# Mutating a minibinder against a DUF3127 domain-containing protein

Our target is a DUF3127 domain-containing protein.

Target sequence: MDIKAKIEKIFPTHQVTGTFKKREFVVEFAENPQYPEYVKFECIQDKCDMLDNFSTGQEVTISFNLKGRKWTDPKNGEDRYFNTLQAWRINAESTAAPAPNGGGNTPPPPSANDEPDWLSEDSDDLPF

Starting binder sequence: GPAEEEREIERVDTEMAYWVLQFAEENPGATVDDLFYFGLALIGQLAKPGSSAYVYRRLRMIARRVAREVLAYVRSQ

Computed backbone of the complex, before any changes:
């Protein structure tokens, strides 16, 4: 899934366990400029370093997975749902202004199927 | 093979840490045992069907480590 947004805030990378690190960032998403949405994304592992190339206020295209889990609490039998937005690619938006000398030399759009296969999982097929 | 099993273990380790952290953040009174049993429940969801007894033993050990490390992280924030 892709979204165009403006980077609002970039947090530090956190080494959560000896084998797992994550980095959070927030974007401003505004289809209506009077009603912006502030949306938290996460990068994990070596993807945390992607944010080193970006700054607050920069317009970007974010490619991400919507991830979720269902868990039934054994104490009370209630179902609980967990979700997150995991970014796996961040690209700078093309500048809105053409070059002053009339260069319309924007590259072709990248392939829509750039999602890494090793990040895709089918959680519905797990055994119990 | 052994290399495929190690990749499977590494993938589940990462996924387990990810979700155990989210559980701990949403349940601030959770004990290390609560995190451990949540991690154990995730093994059935995350491991490929037909994984060996060796893989399951490794993942149970990882669930204990992840529970301790995530709780320590959350307490330090």
């Amino acid at each position: 899934m892709d979204i165009k947004a403006k980077i609002e805030k970039i947090f530090p990378t956190h080494q959560v366990t000896g084998t797992f690190k994550k980095r959070e960032f927030v974007v401003e998403f505004a289809e209506n400029p009077q009603y912006p949405e502030y949306v938290k994304f996460e990068c994990i592992q070596d993807k945390c370093d992607m944010l080193d190339n970006f700054s607050t206020g920069q317009e970007v295209t974010i490619s991400f997975n919507l991830k979720g889990r269902k868990w039934t609490d054994p104490k009370n039998g209630e179902d609980r749902y967990f979700n997150t937005l995991q970014a796996w690619r961040i690209n700078a938006e093309s500048t809105a202004a053409p070059a002053p000398n009339g260069g319309g030399n924007t590259p072709p759009p990248p392939s829509a199927n750039d999602e890494p296969d090793w990040l895709s999982e089918d959680s519905d097929d797990l055994p119990f | 093979g052994p290399a495929e099993e190690e990749r499977e273990i590494e993938r589940v380790d990462t996924e387990m840490a990810y979700w155990v952290l989210q559980f701990a953040e949403e349940n601030p009174g959770a004990t290390v045992d609560d995190l451990f049993y949540f991690g154990l429940a995730l093994i059935g969801q995350l491991a490929k069907p037909g994984s060996s007894a060796y893989v399951y033993r490794r993942l149970r050990m990882i669930a204990r480590r992840v529970a301790r490390e995530v709780l320590a992280y959350v307490r330090s924030q």

Every structure and every change in binding we discuss is a computational prediction, and none has been measured.

## 1. Ala41Tyr

With Ala41Tyr, in the binder's second helix, affinity for the target is predicted to increase. Alanine hardly reaches the target's Trp71. Tyrosine rests against it and hydrogen-bonds to the backbone of target Lys70, a bond that binder Gln45 gives up. Binder Gln22 also settles against target Thr84. The likely lesson is that a larger side chain covers more of the tryptophan. This candidate becomes the parent sequence, the one we build on.

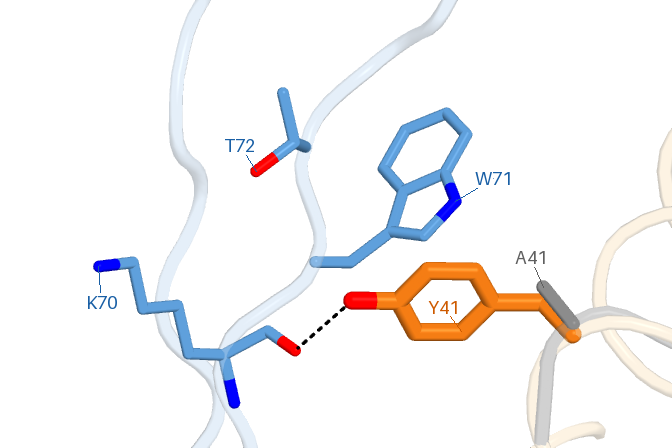
Ala41Tyr, with the old side chain in gray, the new one in orange, and target Lys70, Trp71 and Thr72 in blue. In every panel, a dashed line is a polar contact in that particular model; some don't hold up in repeat predictions, and the text doesn't count them.

## 2. Met16Ile/Tyr73Phe

If we make Met16Ile/Tyr73Phe, binding is expected to be better. Position 16, in helix 1, has no lasting contact with the target before or after. Position 73, in helix 3, loses its hydroxyl but keeps its ring against target His14 and Val16. So the contacts don't explain the gain, and we can't assign it to either mutation. Both enter the parent sequence.

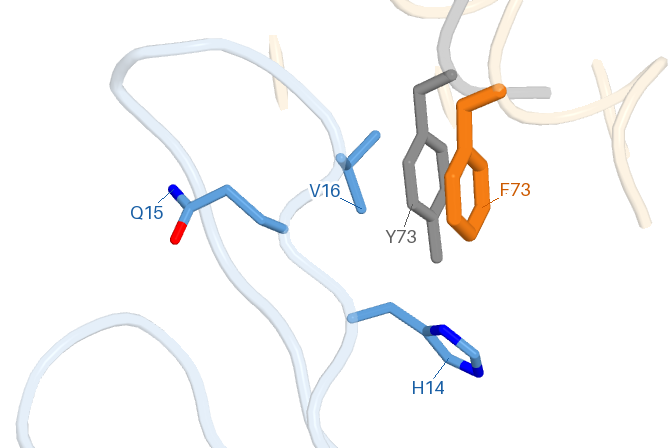
Tyr73Phe beside target His14, Gln15 and Val16.

## 3. Arg7Tyr/Tyr41Asn

Taken as a pair, Arg7Tyr/Tyr41Asn appears binding-neutral in the model. In helix 1, position 7 loses only a glancing contact with target Asp124. Binder Tyr41, which by now bonds to the backbone of target Thr72, gives way to an asparagine that lacks this bond but still lies against Trp71. That suggests reaching the tryptophan matters more than the hydrogen bond. We keep the parent sequence.

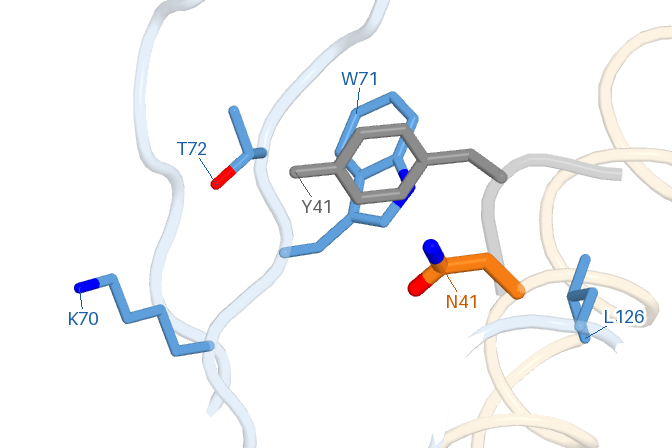
Tyr41Asn with target Lys70, Trp71, Thr72 and Leu126.

## 4. Glu10Val

Glu10Val leaves the binder's predicted grip on the target about the same. Neither side chain at this helix 1 position makes a stable contact with the target, so removing the charge has little to act on. Glu10 stays.

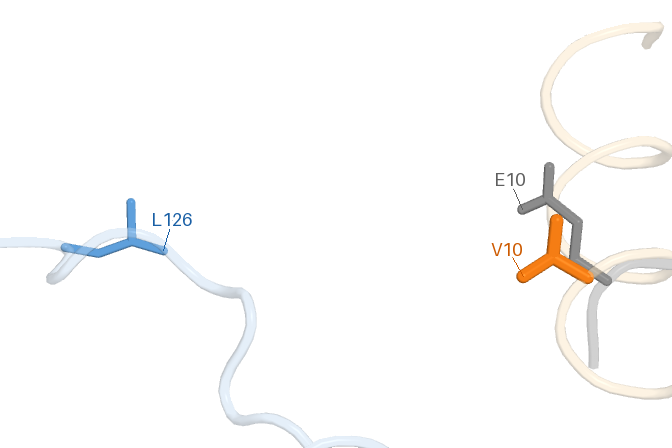
Glu10Val, shown with target Leu126.

## 5. Tyr18Thr

For Tyr18Thr, the prediction is an improvement. Look at what we give up: this helix 1 tyrosine lies against target Phe20, Ile44, Lys67 and Thr84, and hydrogen-bonds to Glu42 and Thr84. Threonine only grazes that region.

But its neighbors adjust. Binder Trp19 now reaches target Asn83, and binder Gln22 trades Thr84 for Phe82 and a bond to the Asn83 backbone. Binder Glu25 loses both a salt bridge to target Lys22 and an unfavorable approach to target Glu24. Perhaps a smaller residue lets the helix seat better against the target's strands. Thr18 joins the parent sequence.

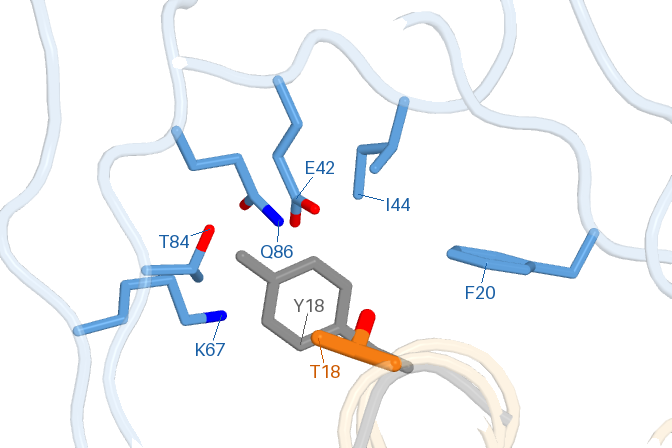
Tyr18Thr among target Phe20, Glu42, Ile44, Lys67, Thr84 and Gln86.

## 6. Phe38Tyr/Glu69Gly

Should we adopt Phe38Tyr/Glu69Gly, the target is expected to be held far more weakly. In helix 2, Phe38 touches both target Trp71 and Phe82, while tyrosine keeps only Trp71. In helix 3, Glu69 leans on target Thr17 and bonds to the Gly18 backbone; glycine, also a poor helix former, leaves only faint contact. Binder Arg65 loses its bond to target Thr19, though binder Tyr37 picks up target Pro74. Either mutation could be responsible, and we carry neither forward.

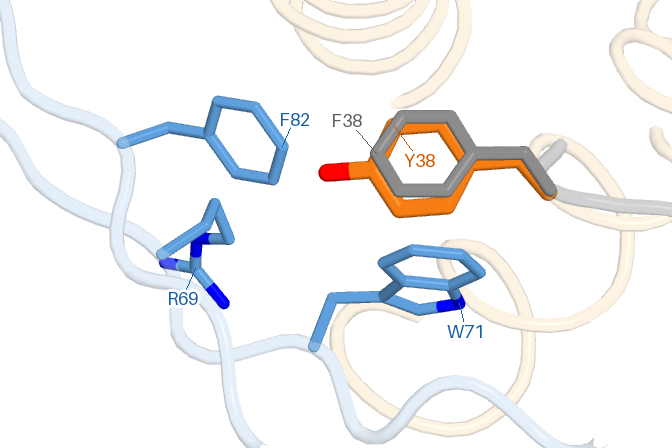
Phe38Tyr with target Arg69, Trp71 and Phe82.

## 7. Thr18Ile/Phe73His

With Thr18Ile/Phe73His, computed affinity stays about where it is. Isoleucine, branched like threonine but more hydrophobic, makes firmer contact with target Phe20. Histidine supplies another flat ring against target His14 and Val16. Both look tolerated, although a pair can hide offsetting effects. The parent sequence is unchanged.

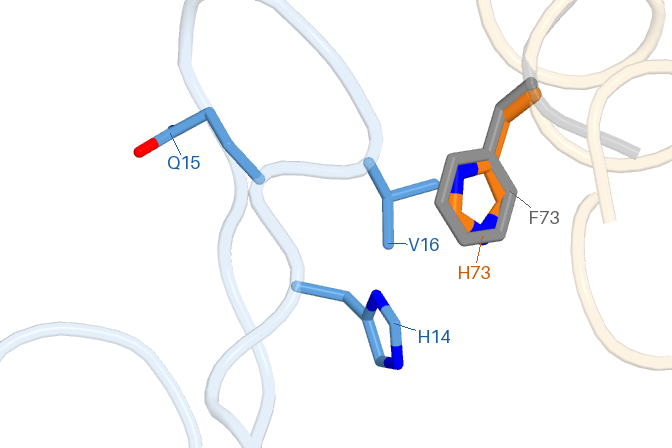
Phe73His near target His14, Gln15 and Val16.

## 8. Trp19Gln

If we make Trp19Gln, binding is predicted to be much poorer. From helix 1, the tryptophan spreads across target Lys67, Gly68 and Arg69 on one strand, and Phe82, Asn83 and Thr84 on another. Glutamine keeps only Arg69, to which it hydrogen-bonds.

The binder also shifts, and among the rearrangements its Glu26 loses a salt bridge to target Arg80 and its Leu42 leaves Arg69. A slim polar side chain apparently can't replace that broad ring system. We keep Trp19.

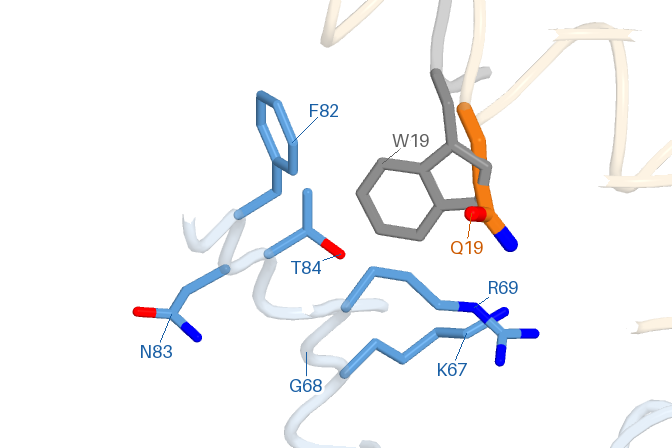
Trp19Gln with target Lys67, Gly68, Arg69, Phe82, Asn83 and Thr84.

## 9. Glu26Leu

Taken on its own, Glu26Leu appears neutral for modelled binding. This glutamate, at the end of helix 1, forms a salt bridge with target Arg80 and rests on Phe82. Leucine retains only the Phe82 contact, and the binder shifts on the target. The salt bridge seems dispensable, but we gain nothing, so Glu26 remains.

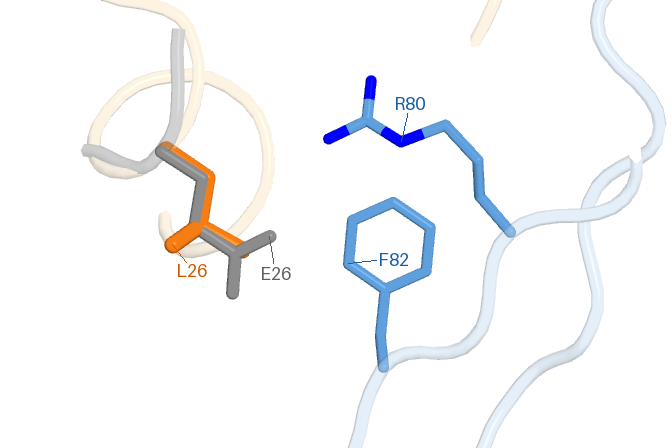
Glu26Leu beside target Arg80 and Phe82.

## 10. Phe73His

Phe73His, now by itself, makes the binder no different in predicted binding. Histidine sits against target His14 and Val16 just as phenylalanine does. This agrees with candidate 7 and suggests that the patch accepts a polar ring as readily as a hydrophobic one. The parent sequence keeps Phe73.

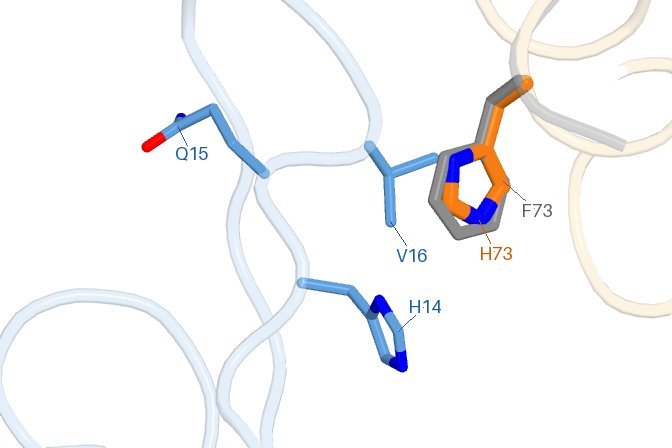
Phe73His with target His14, Gln15 and Val16.

## 11. Arg65Lys

For Arg65Lys, the prediction is a wash. From helix 3, arginine hydrogen-bonds to target Thr19. The shorter lysine preserves the charge but only brushes that residue, so we can infer that this bond contributes little. Arg65 stays.

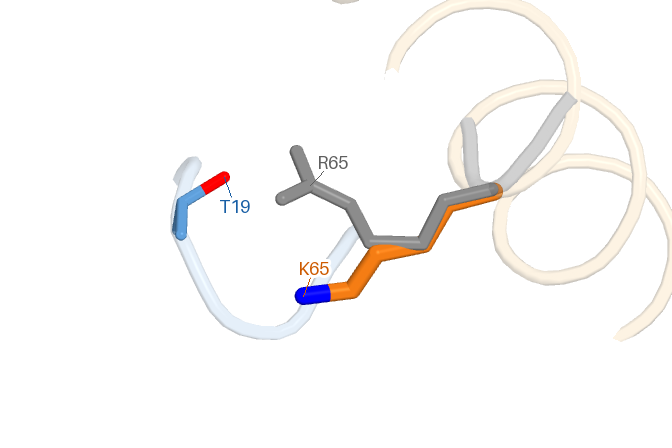
Arg65Lys near target Thr19.

## 12. Thr18Ser/Leu46Ile

Should we adopt Thr18Ser/Leu46Ile, the target is expected to be held about as tightly. Two light contacts become firmer: Ser18 with target Phe20, and Ile46, in helix 2, with target Arg69. Binder Thr14 also meets target Gln45, and binder Glu15 gains a salt bridge to Arg69, while binder Arg65 lets go of target Thr19.

Notice that extra contacts need not add up to a gain. Position 18 seems to accept several residues smaller than tyrosine. We stay with the parent sequence.

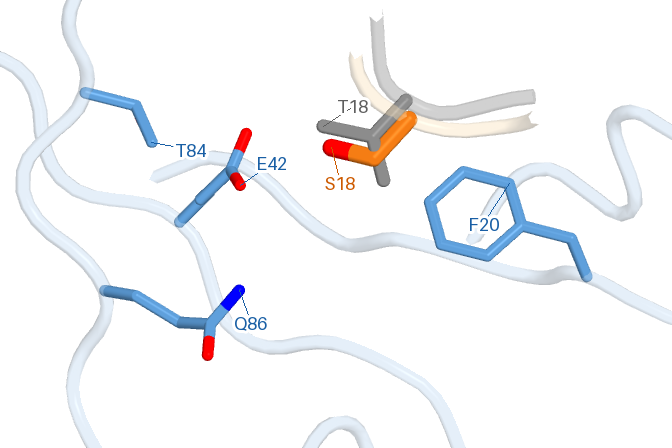
Thr18Ser among target Phe20, Glu42, Thr84 and Gln86.

## 13. Asp13Ser/Gln45Asp

With Asp13Ser/Gln45Asp, affinity is predicted to stay put. In helix 1, serine drops the hydrogen bond that Asp13 makes to target Thr19. In helix 2, position 45 exchanges a bond to the target's Lys70 backbone, present again in the parent sequence, for a salt bridge with Arg69. Binder Tyr41 switches its own bond from target Thr72 to Lys70. These polar exchanges may cancel, or each may be small. Neither mutation is kept.

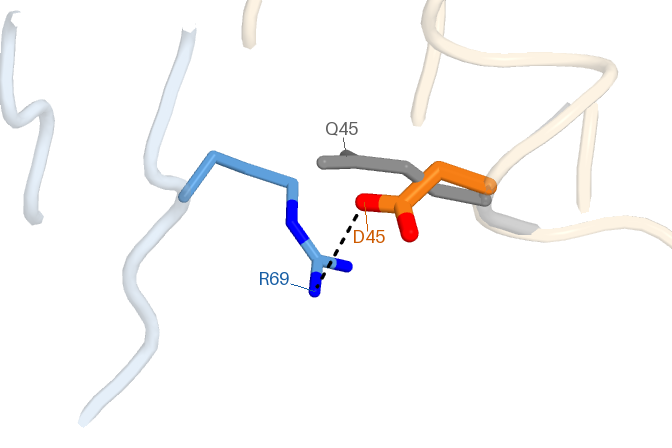
Gln45Asp near target Arg69, with the old binder laid onto the new pose.

## 14. Glu26Asp

If we make Glu26Asp, predicted binding is comparable. Aspartate has the same charge but is one carbon shorter, and it scarcely reaches target Arg80 or Phe82. Put this beside the leucine candidate, and neither the salt bridge nor the packing at position 26 looks essential. The parent sequence stands.

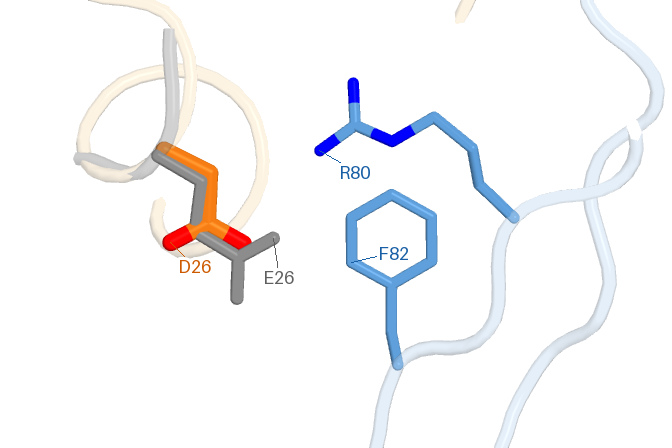
Glu26Asp with target Arg80 and Phe82.

## 15. Phe73Leu

Taken on its own, Phe73Leu appears to disfavor binding in the model. Leucine still contacts target His14 and Val16. Elsewhere, binder Leu21 loses target Lys22, while binder Thr14 and Val66 gain target Gln45 and Thr17, respectively. These contacts give no clear explanation. Since histidine is tolerated here, a flat ring may matter more than hydrophobicity. We retain Phe73.

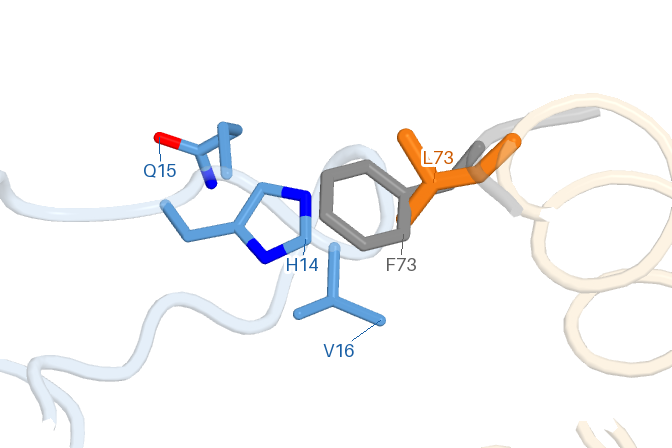
Phe73Leu beside target His14, Gln15 and Val16.

## 16. Glu15Phe

Glu15Phe makes the binder's computed binding worse. This helix 1 glutamate forms a salt bridge with target Lys67, whereas phenylalanine lies against target Arg69. Binder Glu8 and Val12 gain contacts with the target's tail, Leu126 to Phe128, and binder Arg65 loses its bond to target Thr19. That bond seems expendable in candidate 11, so the likelier cost is removing an acid from beside two basic residues. Glu15 stays.

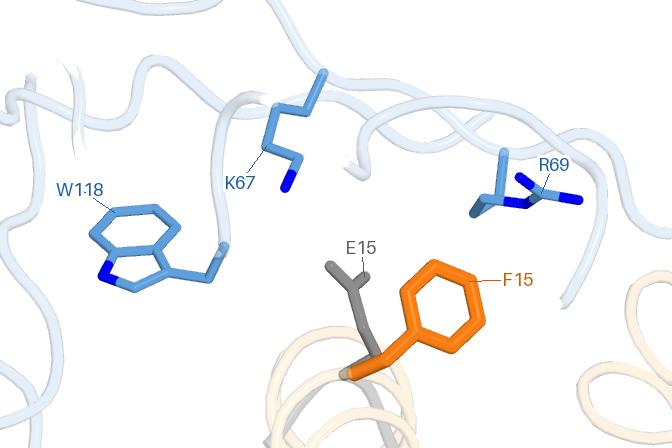
Glu15Phe with target Lys67, Arg69 and Trp118.

## 17. Gln22Ile

For Gln22Ile, the model predicts little change. In helix 1, glutamine touches target Phe82 and bonds to the Asn83 backbone. Isoleucine can't make that bond, but it covers both Phe82 and Thr84, which may compensate. Binder Glu25 also comes near the like-charged target Glu24, and binder Glu26 loses its bridge to target Arg80, with no evident net cost. We keep Gln22.

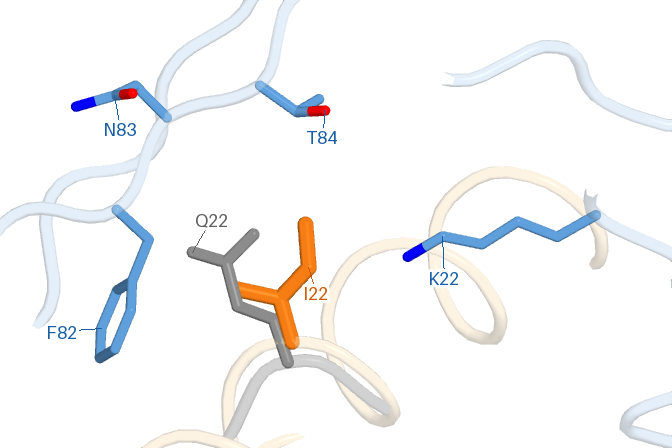
Gln22Ile among target Lys22, Phe82, Asn83 and Thr84.

## 18. Glu10Arg/Ser51Ala

Should we adopt Glu10Arg/Ser51Ala, the target is expected to be held about equally well. Position 10 is in helix 1 and position 51 is in a loop, and neither engages the target consistently before or after. That is presumably why even a charge reversal passes unnoticed. The parent sequence stays as it is.

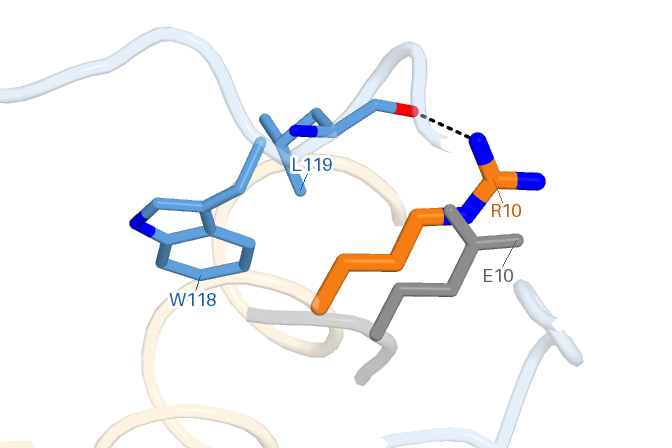
Glu10Arg, shown with target Trp118 and Leu119.

## What this target wants from a binder

Our best design is candidate 5, carrying Met16Ile/Tyr18Thr/Ala41Tyr/Tyr73Phe, and it is predicted to bind far better than the starting sequence.

Final binder sequence: GPAEEEREIERVDTEIATWVLQFAEENPGATVDDLFYFGLYLIGQLAKPGSSAYVYRRLRMIARRVAREVLAFVRSQ

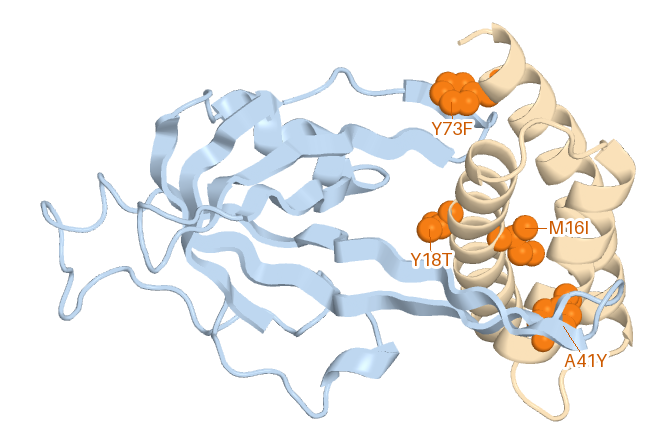
The final complex, with the target in pale blue, the binder in pale orange, and side chains that differ from the start as orange spheres.

So what do the predictions favor? First, aromatic side chains laid across the target's strands. Binder Trp19 is the clearest case, spanning target Lys67 to Arg69 and Phe82 to Thr84. Binder Phe23 and Phe38 meet target Trp71 and Phe82, although neither is tested alone. Position 41 favors a residue that reaches Trp71, and position 73 favors a ring, phenylalanine or histidine, against target His14 and Val16.

Second, they favor modest size at binder position 18, where threonine beats a tyrosine that touches more of the target. Third, they favor an acid at position 15, facing target Lys67. The polar contacts at binder positions 22, 26 and 65 look more negotiable, as do those at 13 and 45 when changed together.

The predictions argue against trading Trp19 for glutamine, Phe73 for leucine or Glu15 for phenylalanine. They also argue strongly against Phe38Tyr/Glu69Gly, so the cautious choice is to keep both Phe38 on its aromatic partners and Glu69 against target Thr17 and Gly18.